# A minibinder against a VRR-NUC domain-containing protein

A tyrosine on a loop marks this site on the target, a VRR-NUC domain-containing protein. The site also includes largely hydrophobic strands and a helix where arginines flank a phenylalanine.

Target sequence: MATKEGRVQKYAKERFEALGGLVRKLSYEGRSGAPDLLVILPRGVIWFVEVKKDENTKPDPHQLREHERFRKRGANVFVVGSFKQVDKLIEHYYI

Starting minibinder, 90 residues: SELISFTLILLAPLIRGLSKYVTTKEGFDTLVKIIDNVLKNMGTEQGVLNAFDNAMQFVKDSNFPDSDKKKMLKIIEKLKQEFKKEIIDN

Backbone model:
Amino acid sequence: MATKEGRVQKYAKERFEALGGLVRKLSYEGRSGAPDLLVILPRGVIWFVEVKKDENTKPDPHQLREHERFRKRGANVFVVGSFKQVDKLIEHYYI
Amino acid sequence: SELISFTLILLAPLIRGLSKYVTTKEGFDTLVKIIDNVLKNMGTEQGVLNAFDNAMQFVKDSNFPDSDKKKMLKIIEKLKQEFKKEIIDN
């Protein structure tokens, strides 16, 4: 049975692929903080997407620190915890 | 580990820098090869160094205009040196 987080991740992957995007799951052991997905959309748009089980689950301080390191290097880092948040991410940030 | 974390951090400027030159499907496929090779080989320091070298070779072998290739190779080399400074040379 798929987890809540797993269902959000699958939905995100399907939506990004429908835009013509490439999605790679970032498998990471021994260190938390790396985003779950690398997303490459048409025109060279690059997103790192952290997936949570629901909208109320916040990144921990370690994840927030890693997200800021990524942003300083020019990465777009987003957090989604629901299908709606995935849809809003696409609507607001993919032009 | 620090190796994997820093390598993923360097992917953002790598992708952003190279994406400026991607205007065709073939160019996009080259970018994907670069990214996939990094992700596959980032488990060791030597693997990451090899992945940067492979990235330069993928660009050399690609159909990008020669002027774009020169700029792309500079970006890859700069990021390889940043990796060496942070992870290898201390």
């Amino acid at each position: 049975m798929a987890t809540k987080e797993g269902r959000v991740q699958k939905y995100a992957k399907e939506r990004f692929e429908a835009l013509g995007g490439l999605v790679r799951k970032l498998s990471y052991e021994g260190r938390s903080g790396a985003p779950d997905l690398l997303v490459i959309l048409p025109r060279g748009v690059i997103w790192f997407v952290e997936v949570k089980k629901d909208e109320n689950t916040k990144p921990d301080p370690h994840q927030l620190r890693e997200h800021e390191r990524f942003r300083k290097r020019g990465a777009n880092v987003f957090v989604v915890g629901s299908f709606k948040q995935v849809d809003k991410l696409i609507e607001h940030y993919y032009i | 580990s620090e190796l994997i974390s820093f390598t993923l951090i360097l992917l953002a400027p790598l992708i952003r820098g190279l994406s400026k030159y991607v205007t065709t499907k073939e160019g996009f496929d080259t970018l994907v090869k670069i990214i996939d090779n990094v992700l596959k080989n980032m488990g060791t320091e030597q693997g990451v160094l090899n992945a940067f070298d492979n990235a330069m070779q993928f660009v050399k072998d690609s159909n990008f205009p020669d002027s774009d290739k020169k700029k792309m190779l500079k970006i890859i080399e700069k990021l390889k040196q940043e990796f060496k400074k942070e992870i290898i040379d201390n």

Binder helix 1 meets the target's loop residue Tyr28, helix residues Glu66, Arg69, Phe70 and Arg73, and strand residue Ile46. Binder helix 2 lies against target Leu22, Arg24 and Ile40. All structures and binding changes here are computational predictions, not laboratory observations.

Each design is made from, and compared with, the template, meaning the best design so far. Mutations are always in the binder.

## Helix 1 and its neighbors

Design 1 is Ile4→Leu + Leu10→Val + Val32→Thr. In the template, Ile4 rests on target Tyr28, Leu10 grazes Arg73, and Val32 meets Leu22. Predicted affinity is lower, and the binder cannot be placed reliably. Reshaping one hydrophobic contact or adding a hydroxyl to another could be responsible.

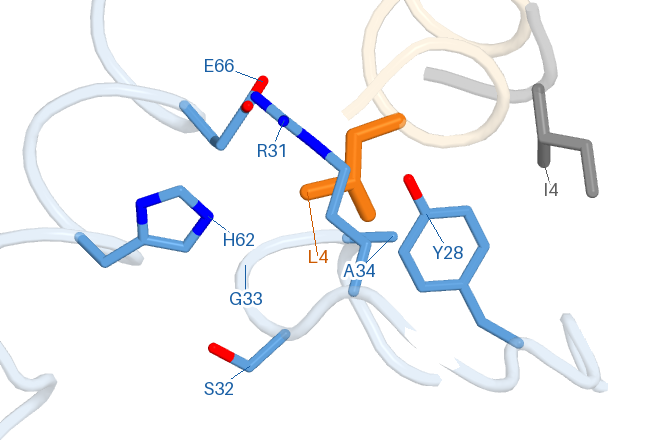
Ile4→Leu overlaid on the template's pose near target Tyr28 and Arg31, with the old side chain gray, the new one orange and target residues blue. Throughout, dashed lines are the polar contacts of just the one model drawn; the description keeps to bonds found in a majority of the models.

Design 2 is Ser5→Leu, replacing a serine that hydrogen-bonds to target Glu66. The mutation is computed to be favorable and enters the template. Leu5 lies against target Arg69 and Phe70, and binder Ile4 gains contact with Arg31. Covering the aromatic ring and the arginine's aliphatic stem probably outweighs the lost hydrogen bond.

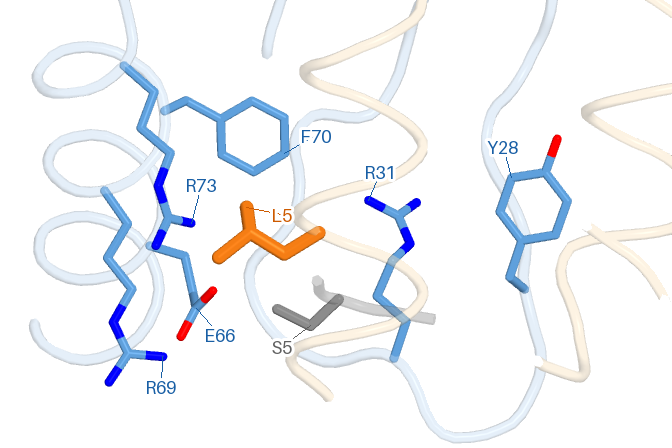
Ser5→Leu with target Glu66, Arg69 and Phe70.

Design 3 combines Ala12→Trp + Glu86→Arg. Ala12 touches target Ile46, while Glu86 on helix 4 forms a salt bridge with Arg73. The pair is predicted to be very harmful, leaving no dependable binding geometry. Tryptophan may be too large here, and the charge reversal may repel target Arg73.

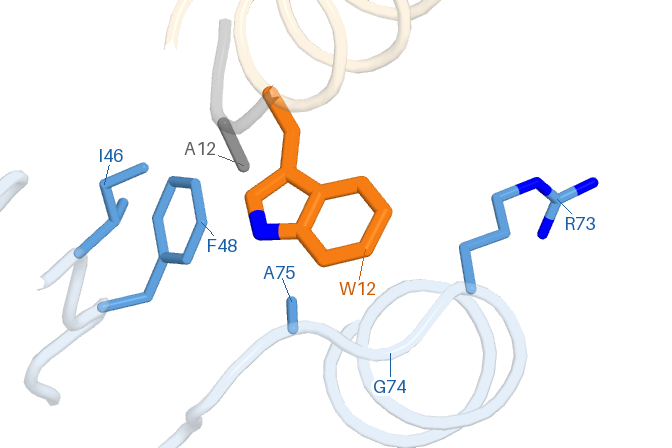
Ala12→Trp with target Ile46, Phe48 and Ala75.

Design 4 carries Leu5→Thr + Asp36→Glu + Met42→Trp. Leu5 covers target Arg69 and Phe70, Asp36 on helix 2 forms a salt bridge with Arg24, and loop residue Met42 touches Tyr28. Predicted affinity is much lower. With no trustworthy complex, the loss cannot be divided among a more polar position 5, a longer acid and a bulkier loop.

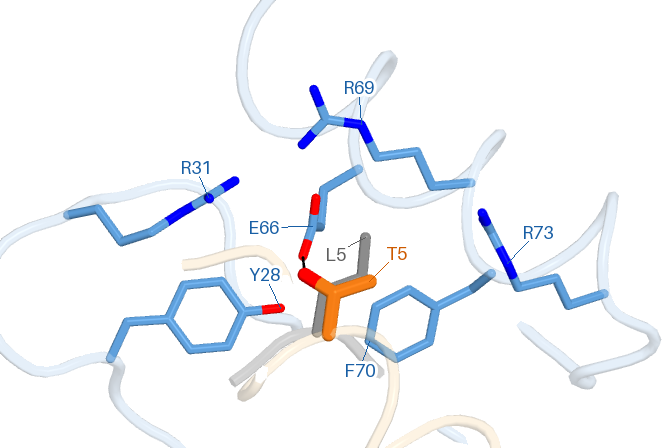
Leu5→Thr with target Arg69 and Phe70.

Design 5 is Leu8→Ala + Met42→Ile. Leu8 sits among target Leu26, Phe48 and Phe70, and Met42 meets Tyr28. This is computed to be strongly unfavorable, and the binder's placement becomes uncertain. Alanine plausibly leaves a hydrophobic hollow unfilled, though the loop mutation may contribute.

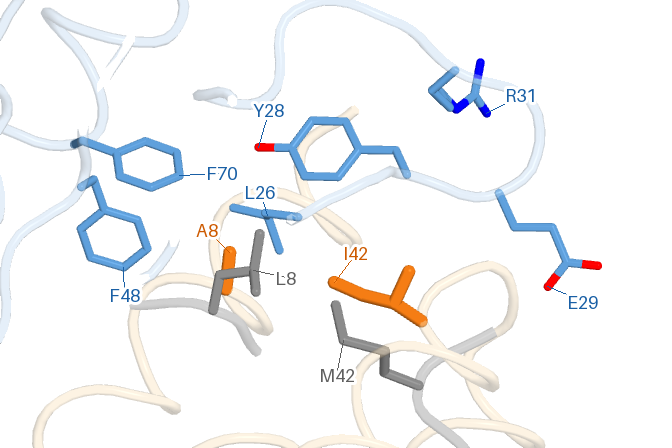
Leu8→Ala + Met42→Ile with target Leu26, Tyr28, Phe48 and Phe70.

## Helix 2 and the target's strands

Design 6 brings Leu5→Gln + Ile35→Met + Leu39→Val. Leu5 contacts target Arg69 and Phe70, Ile35 contacts Ile40, and Leu39 spans Arg24 and Leu26. Predicted affinity is far lower, and no credible arrangement emerges. Each mutation alters a nonpolar contact, so any could be at fault.

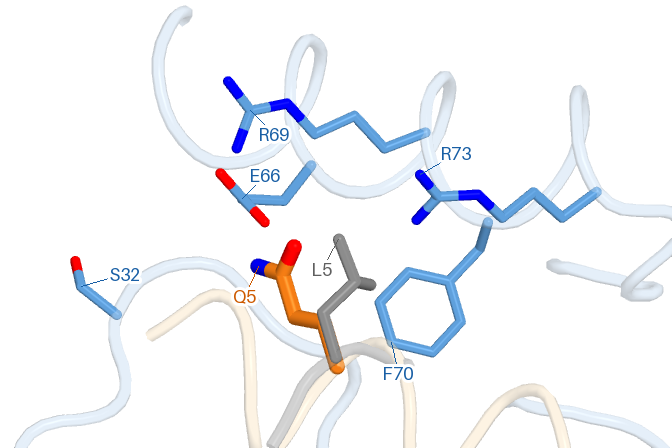
Leu5→Gln overlaid on the template's pose near target Glu66, Arg69 and Phe70.

Design 7 is Phe6→Met + Leu39→Ile. Phe6 on helix 1 leans on target Arg73, and Leu39 on Arg24 and Leu26. Together they are predicted to be very harmful, and the complex is poorly defined. Both replacements are hydrophobic, which suggests that shape matters, whether the flat ring at 6 or leucine's branching at 39.

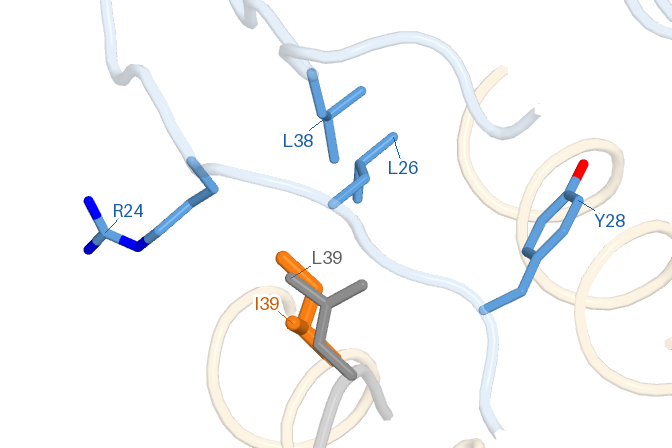
Leu39→Ile with target Arg24, Leu26 and Leu38.

Design 8 combines Pro13→Lys + Phe28→Tyr + Lys40→Glu. Pro13 is in helix 1 and the others are in helix 2; none touches the target consistently. Predicted affinity is much higher, and all three mutations join the template. Tyr28 of the binder just brushes target Leu22, Lys13 and Glu40 make no lasting contact, and Ile4 loses target Arg31. These contacts do not explain the gain. Removing proline may steady helix 1, and Glu40 may suit the arginine-rich site, but neither effect is isolated.

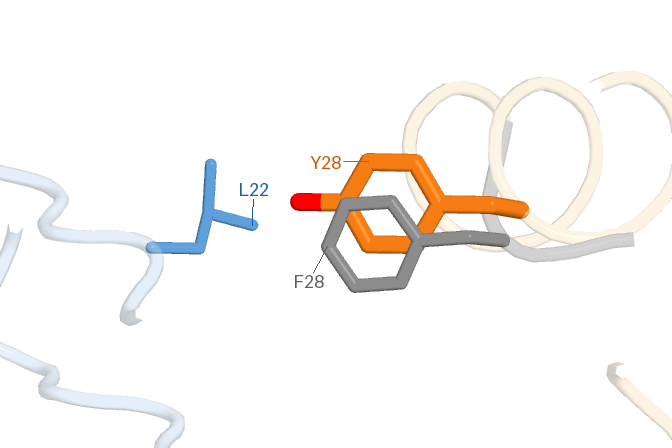
Binder Phe28→Tyr with target Leu22.

Design 9 is Ile15→Phe, at a helix 1 position resting on target Ile40 and Ile46. It is computed to be strongly unfavorable. The ring keeps both partners and also reaches Gly44, so lost contact is not the explanation. A rigid aromatic may fit this aliphatic surface less well.

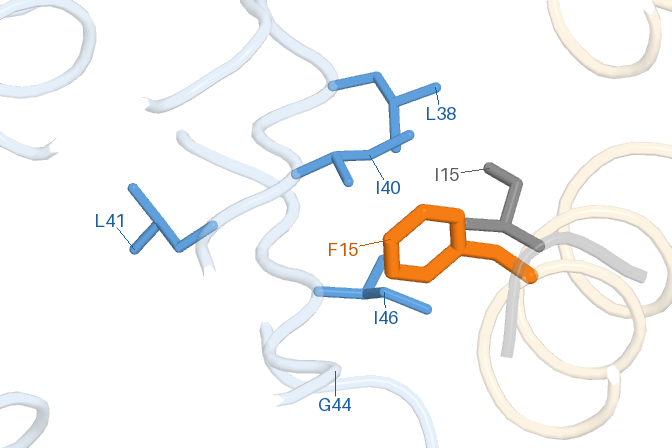
Ile15→Phe with target Ile40, Gly44 and Ile46.

## Around the target's arginines

Design 10 is Glu2→Trp, at the start of helix 1, where the glutamate forms a salt bridge with target Arg69. Predicted affinity is far lower. Trp2 lies against Arg69 and Arg73, while binder Leu5 trades Arg69 for target Ala34 and Glu66. The new packing apparently cannot make up for the lost charge pair and the shift at Leu5.

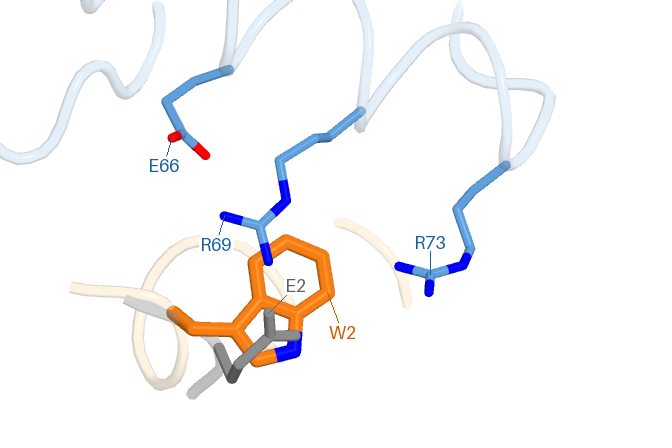
Glu2→Trp with target Glu66, Arg69 and Arg73.

Design 11 carries Ile9→Met + Tyr28→Val. Ile9 contacts target Phe70 and Arg73, and binder Tyr28 skims Leu22. The combination is predicted to be very harmful. Met9 additionally reaches target Phe48 and Ala75, while Val28 has no consistent partner. Binder Leu39 gains target Leu38, and Phe6 loses Arg73. Methionine's flexibility or valine's weak helix preference might offset the wider contact.

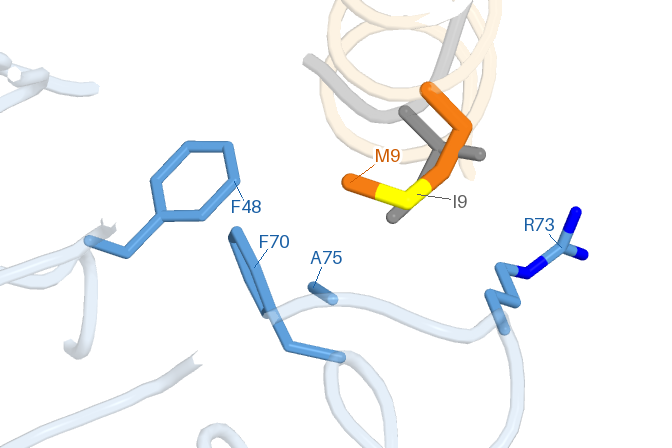
Ile9→Met with target Phe48, Phe70, Arg73 and Ala75.

Design 12 is Asp36→Tyr, replacing the salt-bridge partner of target Arg24. Predicted affinity is much lower, with no reliable bound position. A bulky neutral ring cannot supply the charge pairing that probably anchors helix 2.

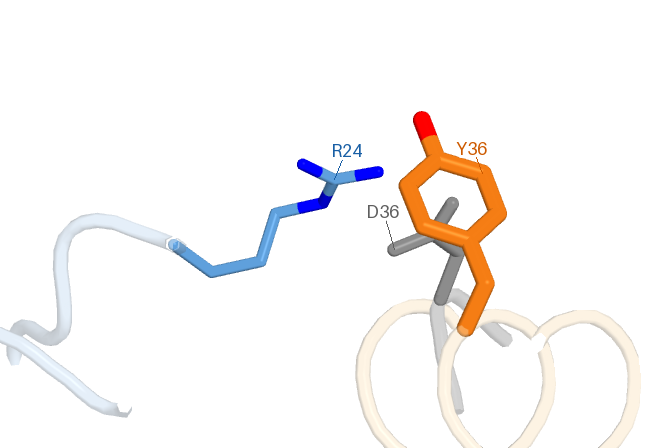
Asp36→Tyr with target Arg24.

## The hydrophobic center

Design 13 is Ala12→Val + Glu45→Lys. Ala12 touches target Ile46, while Glu45 on helix 3 has no regular target contact. The pair is predicted to be helpful, and both mutations are carried forward. Val12 reaches target Phe48 as well as Ile46, and Lys45 stays off the interface. Valine may fill a small gap that tryptophan would overfill, although the charge change could also matter.

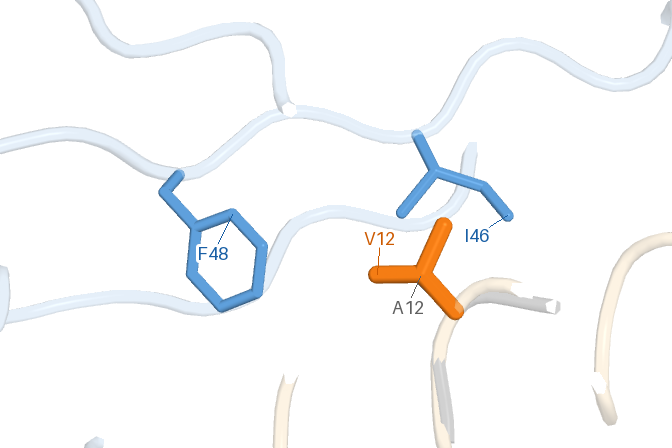
Ala12→Val with target Ile46 and Phe48.

Design 14 is Ile4→Trp + Leu8→Trp. Both old residues touch target Tyr28, and Leu8 also meets Phe48 and Phe70. The result is computed to be highly unfavorable. Trp4 adds target Arg31, Trp8 exchanges Tyr28 for Leu26, binder Leu5 gains Arg73, and Leu39 loses Leu26. The large rings may crowd an already filled center.

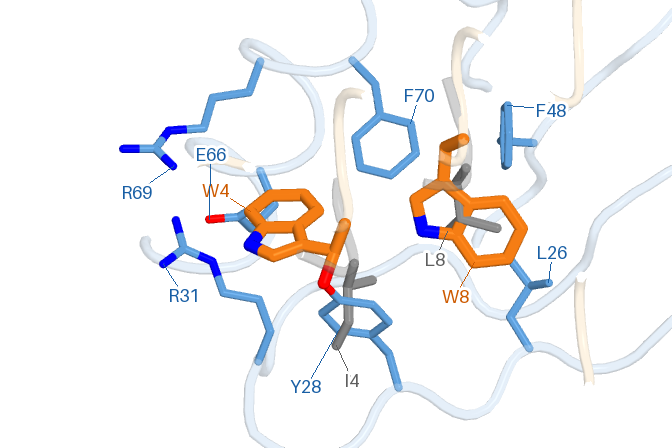
Ile4→Trp + Leu8→Trp with target Leu26, Tyr28, Phe48 and Phe70.

Design 15 is Leu39→Thr, where leucine covers target Arg24 and Leu26. Predicted affinity is far lower. Thr39 no longer holds contact with the target. Like the valine and isoleucine tried here, threonine branches close to the backbone and probably cannot reproduce leucine's reach and shape.

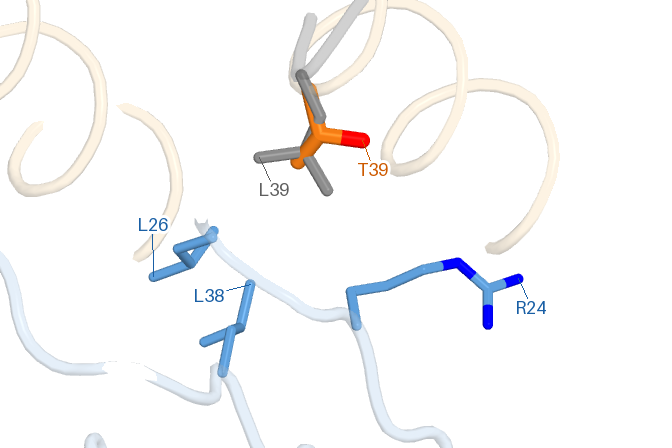
Leu39→Thr with target Arg24, Leu26 and Leu38.

Design 16 combines Leu8→Val + Ile9→Pro + Ile35→Val. Leu8 nestles among target Tyr28, Phe48 and Phe70, Ile9 meets Arg73, and Ile35 lightly contacts Leu22 and Ile40. The set is predicted to be severely harmful, and the binding mode is unresolved. Proline likely disrupts helix 1, and the shorter valines may leave gaps.

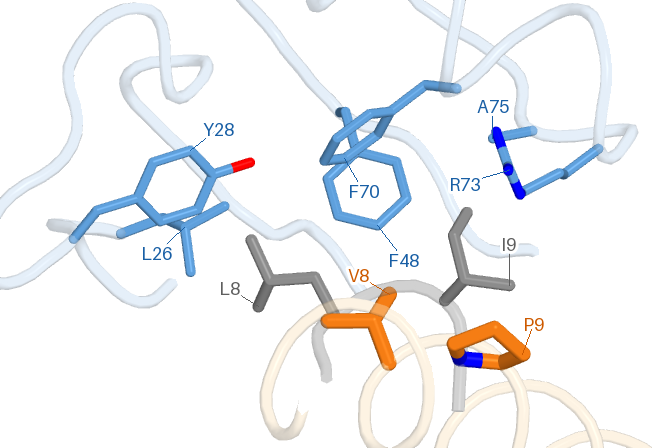
Leu8→Val + Ile9→Pro with target Tyr28, Phe48, Phe70 and Arg73.

## The rim of the site

Design 17 is Glu2→Ile + Tyr28→Trp. Glu2 pairs with target Arg69, and binder Tyr28 grazes Leu22. Predicted affinity is lower. Ile2 has no stable partner, while Trp28 settles on target Leu22 and Ile40. Binder Val32 and Ile35 also engage Leu22, Arg16 hydrogen-bonds to the backbone of target Gly74, and Leu39 loses Leu26. As in design 10, losing the salt bridge may cost more than the added contacts return.

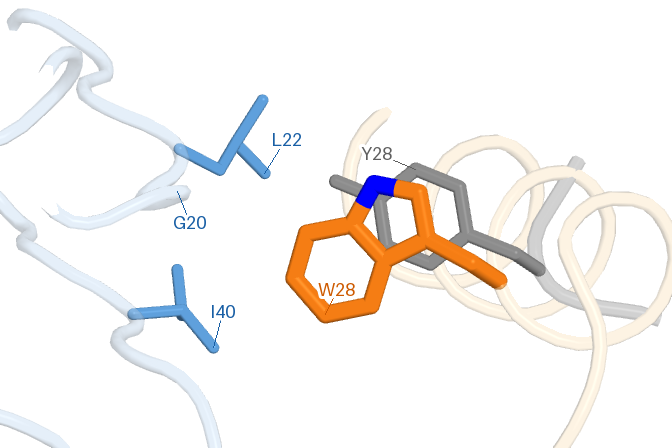
Binder Tyr28→Trp with target Leu22 and Ile40.

Design 18 is Leu5→Arg, replacing the leucine against target Arg69 and Phe70. It is computed to be unfavorable. Arg5 keeps those contacts and forms a salt bridge with target Glu66, but its charge lies near Arg69 and Arg73. Repulsion probably outweighs the new pairing.

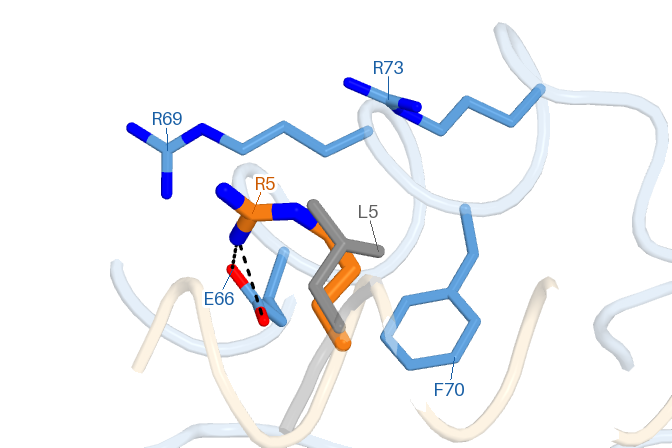
Leu5→Arg with target Glu66, Arg69, Phe70 and Arg73.

## The whole interface

Design 13 is the best overall, with much higher predicted affinity than the start and a confidently modelled interface. It carries Ser5→Leu + Ala12→Val + Pro13→Lys + Phe28→Tyr + Lys40→Glu + Glu45→Lys.

Final sequence: SELILFTLILLVKLIRGLSKYVTTKEGYDTLVKIIDNVLENMGTKQGVLNAFDNAMQFVKDSNFPDSDKKKMLKIIEKLKQEFKKEIIDN

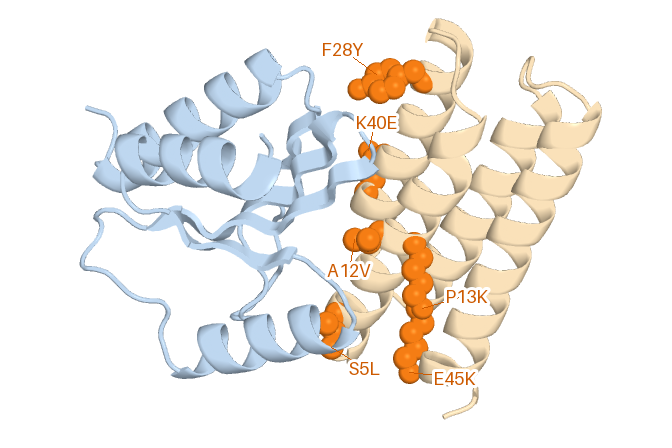
The final complex, with the target pale blue, the binder pale orange and side chains that differ from the start as orange spheres.

The predictions favor a stripe of medium-sized aliphatic side chains on helix 1. Binder Ile4 meets target Tyr28, Leu5 covers Arg69 and Phe70, and Leu8 sits among Tyr28, Phe48 and Phe70. Farther along, binder Ile9 meets target Arg73, while Val12 and Ile15 cover the strands around Ile46. On helix 2, Leu39 spans target Arg24 and Leu26. Acids complete the fit, with binder Glu2 facing target Arg69 and Asp36 facing Arg24. Single mutations support the choices at 2, 5, 15, 36 and 39, while the others rest on combined changes.

The predictions disfavor large aromatics in the aliphatic stripe, shortened or reshaped leucines, loss of either acid, and positive charge at position 5. They also lean toward a proline-free helix 1, though that change is never tested alone. On this target, added contact is a poor trade when it sacrifices side-chain fit or charge pairing.